Fitting a helical minibinder to a glutaredoxin

This site posed a problem of mixed chemistry. Nonpolar side chains lay beside a loop with exposed backbone and charged residues, so a binder had to cover greasy surface without stranding polar groups. The target was a glutaredoxin from Oxalobacteraceae, possibly a single domain of it. All structures and binding effects described here were computed, and none was measured.

Target sequence: MKIDLFYARGCDKCAASRESLKVAAERVAPDLEWRELDVLENMDYAVDLGVLTLPAMAIDGVLAFPALPSVKQLVDAITRKCNTVARS

Starting binder, 90 residues: SSEKRAEEAKKRLSELEKKYREIAQRLLGLPNGKRKLGWILAVGDNARGEIYSLIDKILNDPKVDKEEDFKKIEEIFERMRKDAEKILNN

In silico complex, binder last:
Amino acid sequence: MKIDLFYARGCDKCAASRESLKVAAERVAPDLEWRELDVLENMDYAVDLGVLTLPAMAIDGVLAFPALPSVKQLVDAITRKCNTVARS
Amino acid sequence: SSEKRAEEAKKRLSELEKKYREIAQRLLGLPNGKRKLGWILAVGDNARGEIYSLIDKILNDPKVDKEEDFKKIEEIFERMRKDAEKILNN
């Protein structure tokens, strides 16, 4: 599982929110790949995914959260995807 | 003085913000312009917040290393210039 979080540099408040989400996601899925992507360094990818506002989060190359989710929303989404993959 | 250097930094920020608004106007007519407009405005707003926060520390915290914080302000200005170039060249 890959998580791509798109962000704009220089937001200290956003950095704290990202860390909280990262910790929670890694606890639920220890093998996940967590990437934090500066939007201006990844413009073509952000366009392909349809990123409009920041921050935004993609799961396995699909824009899952056009706006940053709560910890609970993220954990629920990861758990649902992990259960689907494990059964397949 | 620190006060004079802080006022000069605010003036430079205002000039860069003017450049950012000009870029935003140029982006409005482009197919991906709405996305890039949102992105350039977000990075510009973040840079403003960072610079004003550093200025507040420089002027109000007697324990801060003022020269280090002025150096951080210069690094943010360089970042703003590079970001403008990236947006214009993509």

At the start, the binder's second helix laid W39 against target V39, M43, A46, V47, V51 and L54, while binder N46 hydrogen bonded to the backbone of target A8 and R9. The third helix ran past target R9, L40 and E41. Each variant was built on the incumbent, the best design so far, and compared with it. All swaps were in the binder.

The first variant combined N to Y at position 32, D to Q at 83 and K to F at 86, which shifted predicted binding very unfavorably. Binder N32 had rested on target V47, D83 on L40, and K86 had formed a salt bridge with target E41. Phenylalanine could not keep that charge pair, but no reliable pose emerged to show which swap mattered.

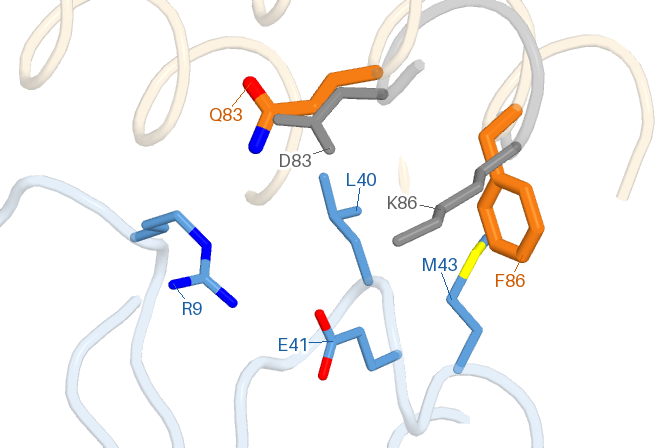
Swaps K to F at 86 and D to Q at 83 near target R9, L40, E41 and M43, with old side chains gray, new ones orange and target residues blue. Only one of the repeated predictions is pictured each time, with dashes for its possible hydrogen bonds; only those that persist from model to model count as bonds in the text.

Introducing N to T at position 32, R to A at 35 and E to K at 50 brought a decline in predicted binding. Binder R35 had hydrogen bonded to the backbone of target V51 and lain against V51 and L52, while E50 had touched target G10. Alanine lacks arginine's reach and side-chain donors, a possible cost, though the new pose was uncertain.

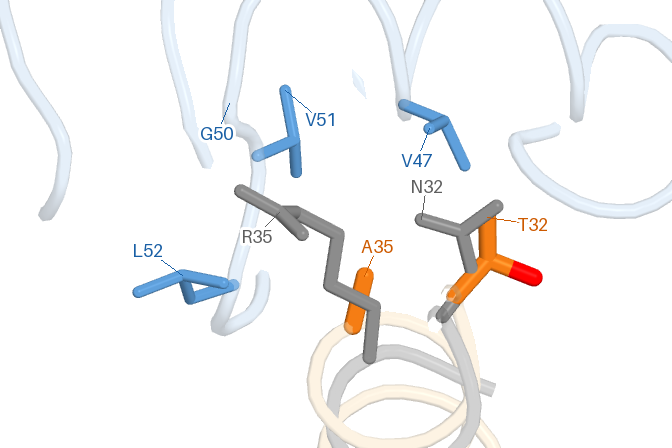
Swaps R to A at 35 and N to T at 32 near target V47, V51 and L52.

For predicted binding, V to L at position 43 was highly beneficial. Leucine met the same target residues as valine, A8 and L40, but its neighbors adjusted. Binder W39 gained a hydrogen bond to the backbone of target V51, R35 moved its own to V47, and both gave up packing against V51. Binder K86 also reached target L40. The longer side chain may have reseated the helix. This variant became the incumbent.

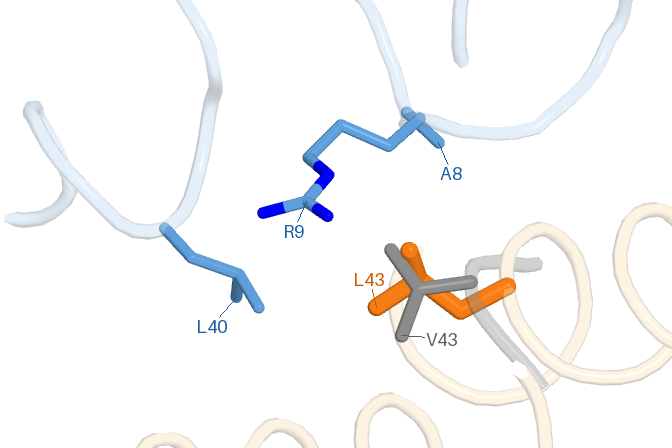
Swap V to L at 43 near target A8, R9 and L40.

The variant with W to L at position 39, L to M at 43 and R to V at 79 showed much poorer computed binding. It could not be placed with confidence. Binder L43 had covered target A8 and L40, and R79 had sat against the like-charged target R9. Leucine at 39 offered neither tryptophan's broad face nor its ring NH, which may have outweighed any relief of repulsion.

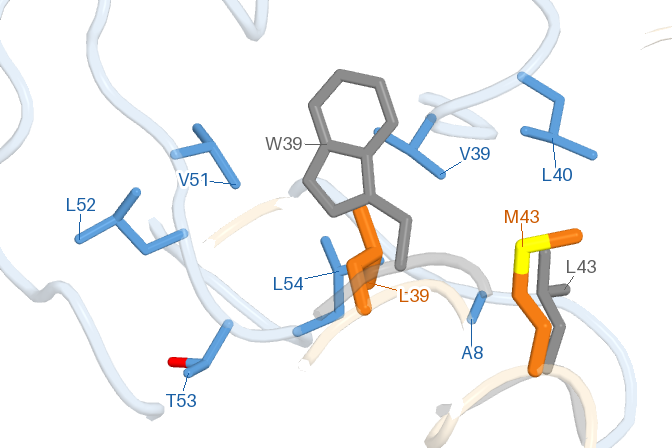
Swaps W to L at 39 and L to M at 43, overlaid on the earlier pose, near target A8, V39, L40 and L54.

Carrying G to Q at position 38, W to F at 39 and E to G at 50, the binder was predicted to be far weaker than the incumbent. Its placement was unresolved. Phenylalanine kept an aromatic ring but could not donate a hydrogen bond to target V51. Glutamine added bulk where binder G38 had grazed target L52, and glycine at 50, by target G10, may have loosened the helix.

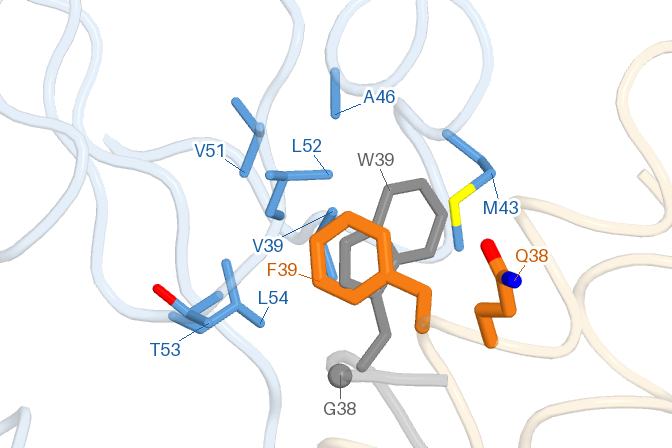
Swaps W to F at 39 and G to Q at 38 near target M43, V51, L52 and L54.

In the presence of N to W at position 32, R to F at 35, W to I at 39 and N to D at 46, modelled binding appeared greatly diminished. No dependable pose remained. The old side chains at 35, 39 and 46 had all hydrogen bonded to target backbone, and their replacements lacked donors. Added aromatic bulk near target V47 evidently did not compensate.

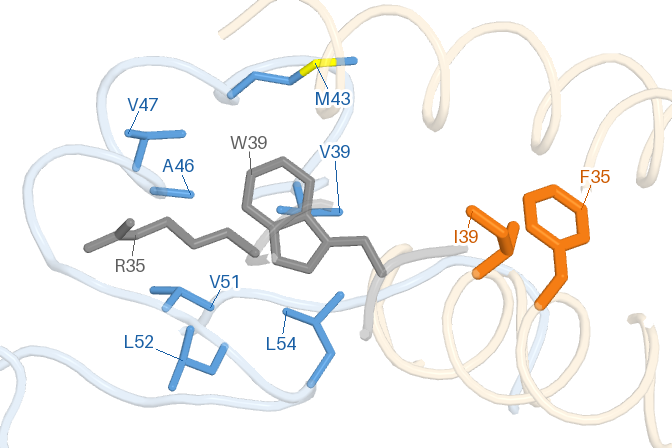
Swaps W to I at 39 and R to F at 35, overlaid on the earlier pose, near target M43, V47, V51 and L52.

Placed in the incumbent, S to D at position 14 shifted predicted binding sharply for the worse. This position in the first helix made no lasting contact with the target as either residue, so the contacts did not explain the result.

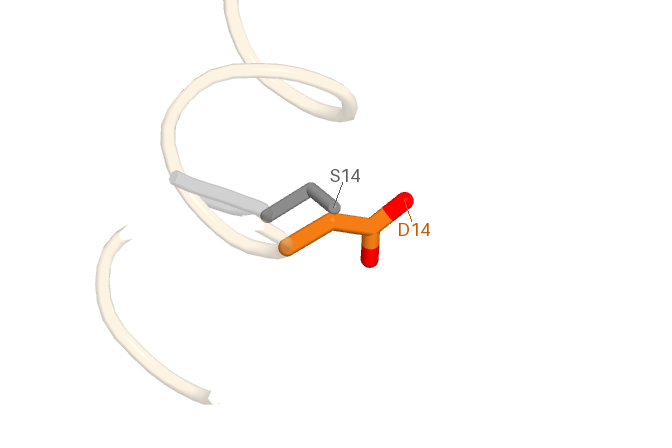
Swap S to D at 14, with no target residue close enough to draw.

Introducing G to R at position 38, N to T at 46, K to R at 86 and N to Q at 90 gave a steep decline in computed binding. The pose became uncertain. Binder N46 had bonded to the backbone of target A8 and R9 and nestled against G10 and C11, an arrangement the shorter, branched threonine might not reproduce. Arginine at 38 could also have crowded target L52, while the swaps at 86 and 90 altered side chains lying on target M43.

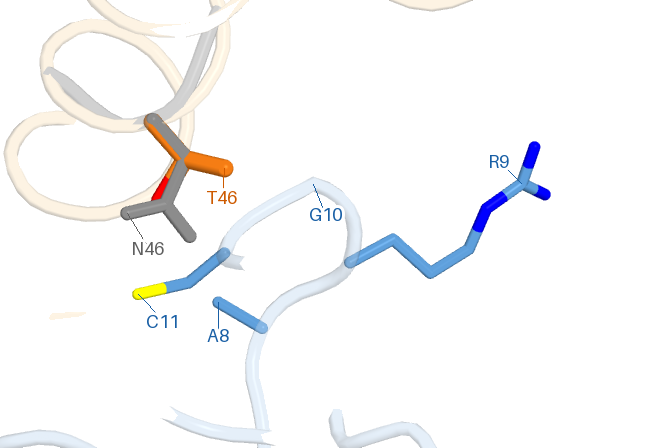
Swap N to T at 46, overlaid on the earlier pose, near target A8, R9, G10 and C11.

For predicted binding, the combination of N to L at position 32, R to K at 79 and D to A at 83 was strongly detrimental. Leucine looked chemically suited to target V47, but lysine kept a positive charge beside target R9, and alanine removed a nearby acid that had touched target L40. Without a trustworthy pose, these effects could not be separated.

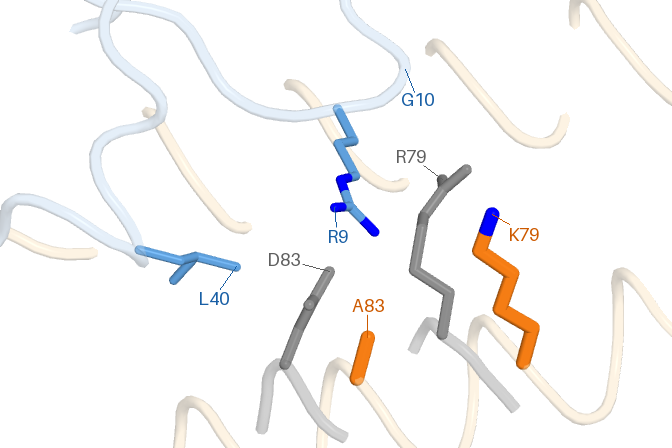
Swaps R to K at 79 and D to A at 83 near target R9, G10 and L40.

The variant with R to L at position 35, A to V at 42, R to H at 79 and D to E at 83 showed far poorer modelled binding. It found no convincing pose. Leucine could not keep the hydrogen bond from binder R35 to target V47, and valine enlarged a residue that had just brushed target A8. The contacts with target R9 and L40 from 79 and 83 may also have suffered.

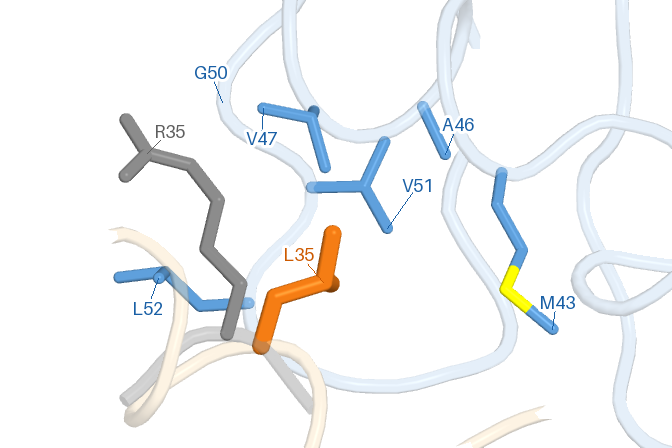
Swap R to L at 35, overlaid on the earlier pose, near target V47, V51 and L52.

Carrying L to D at position 41, G to D at 49, S to D at 53 and K to E at 82, the binder was predicted to be far stronger than the incumbent. None of these positions had held a steady target contact. Now binder D49 lightly touched target K13 and E82 approached target R9, while D41 and D53 stayed clear. Binder A42 also settled against target L54. Acids near two basic residues suggested charge complementarity, although no swap was tested alone. All four were carried forward.

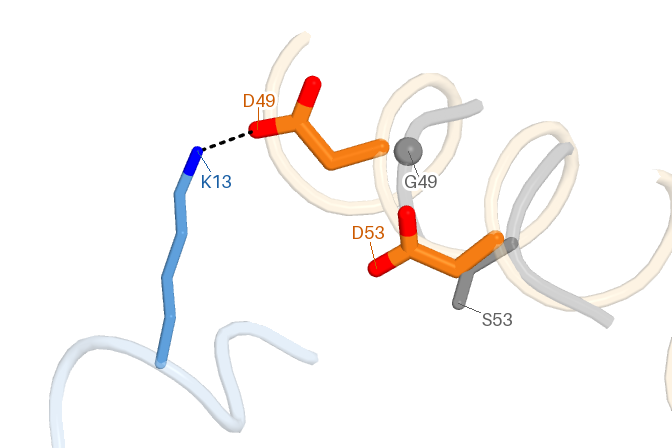
Swaps G to D at 49 and S to D at 53 near target K13.

In the presence of S to D at position 14, L to E at 30 and L to V at 43, computed binding appeared enhanced. Binder positions 14 and 30 remained away from the target. Valine only skimmed target A8 and lost L40, which binder W39 now reached. Aspartate at 14 had been harmful alone, and leucine at 43 had earlier beaten valine, so these effects probably depended on the surrounding sequence in ways the contacts left unexplained. This variant became the incumbent.

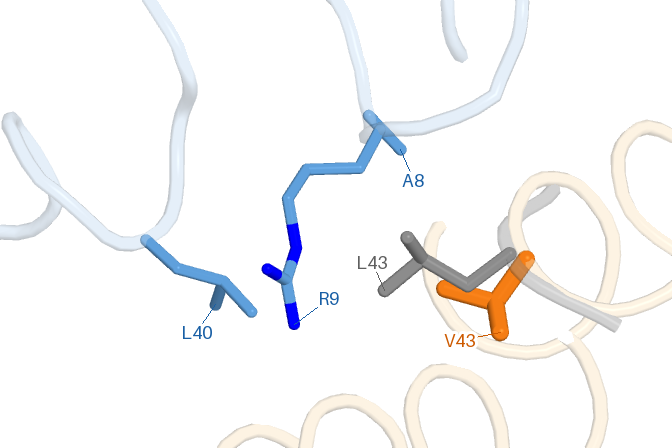
Swap L to V at 43 near target A8, R9 and L40.

Together, K to E at position 34, W to L at 39 and K to I at 86 shifted predicted binding very unfavorably. The binder's position was no longer well defined. Its K34 had only grazed target L52, and K86 had leaned on L40. Losing W39, with its wide nonpolar contact and its bond to target V51, was the likeliest cause, though not an isolated one.

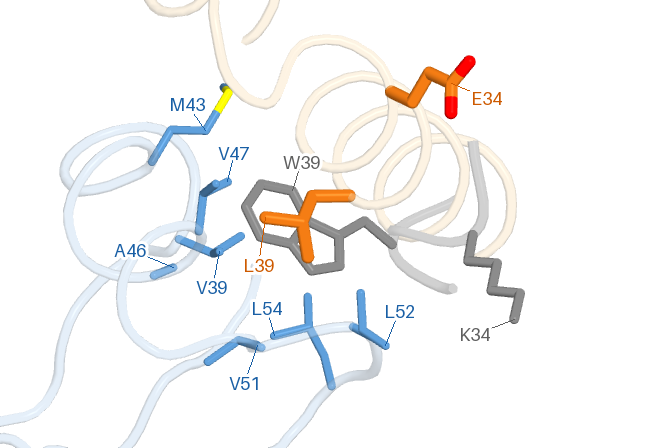
Swaps W to L at 39 and K to E at 34 near target V39, M43, V51 and L52.

Introducing A to L at position 42 produced a large decline in predicted binding. The methyl group of binder A42 had fitted against target L54, and with leucine no reliable pose was found. This lone swap suggested a space too tight for a larger side chain, even a nonpolar one.

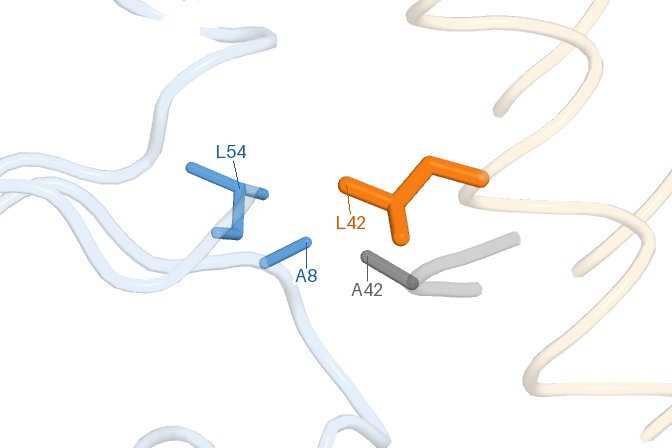
Swap A to L at 42 near target A8 and L54.

For predicted binding, K to E at position 86 was about neutral. Binder K86 no longer paired with target E41 in this incumbent, and both lysine and glutamate rested on target L40. The contact probably relied on their methylene groups more than their charge. The incumbent kept lysine.

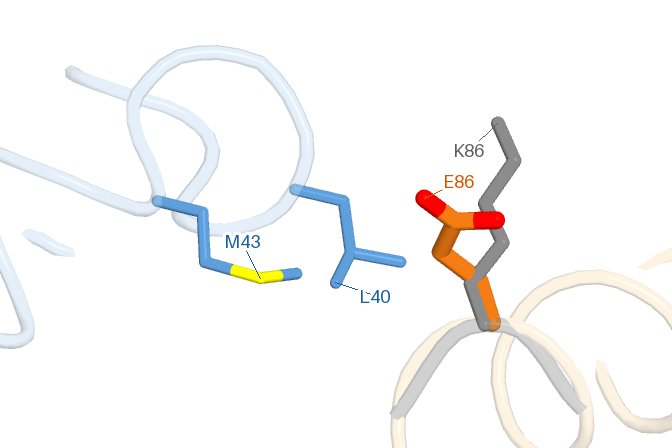
Swap K to E at 86 near target L40 and M43.

The variant with K to Q at position 34, A to F at 42 and R to D at 79 showed much poorer computed binding. Its pose was undetermined. Binder K34 had made little contact, and aspartate at 79 might have complemented target R9. Phenylalanine, however, put a large ring where alanine had met target L54, consistent with the crowding inferred for leucine.

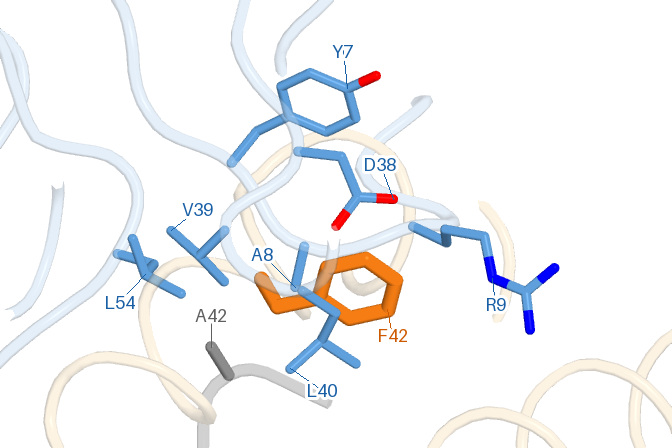
Swap A to F at 42, overlaid on the earlier pose, near target A8, V39, L40 and L54.

The best design overall came from the twelfth variant, with a confidently modelled interface and far better predicted binding than the start. It carried D14, E30, D41, D49, D53 and E82, with position 43 back at valine.

Final binder: SSEKRAEEAKKRLDELEKKYREIAQRLLGEPNGKRKLGWIDAVGDNARDEIYDLIDKILNDPKVDKEEDFKKIEEIFERMREDAEKILNN

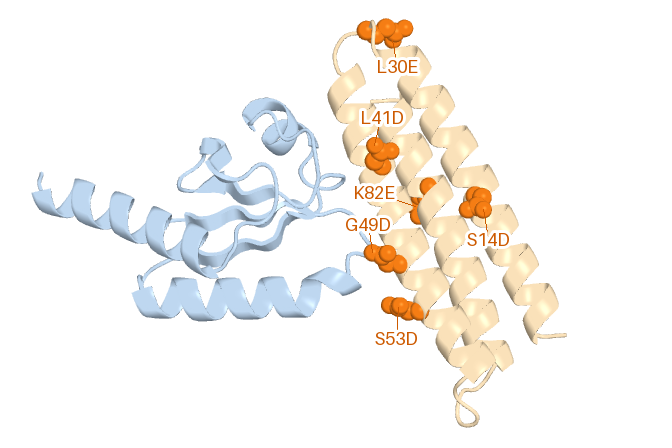
The final complex, with target pale blue, binder pale orange and side chains that differ from the start as orange spheres.

The predictions favored a large aromatic donor at binder position 39, where tryptophan covered target V39, L40, M43, A46 and L54 and bonded to the V51 backbone. They favored asparagine at 46 for the backbone of target A8 and R9, and arginine at 35 against target V47. All three were only ever replaced alongside other swaps, so their individual importance remained an inference. Position 42 was best kept small, and 43 took valine or leucine depending on context.

Around that core, the models favored acids facing the target's bases. In the final complex, binder D49 formed a salt bridge with target K13, and E82 and D83 with target R9. Binder K86 and I87 covered target L40, with either charge tolerated at 86, and N90 met target M43. Like charges persisted between binder R79 and target R9 and between binder E50 and target D12, and no variant that altered them did better. The changes the predictions argued most against were adding bulk at 42 and stripping away the side chains that hydrogen bonded to the target's backbone.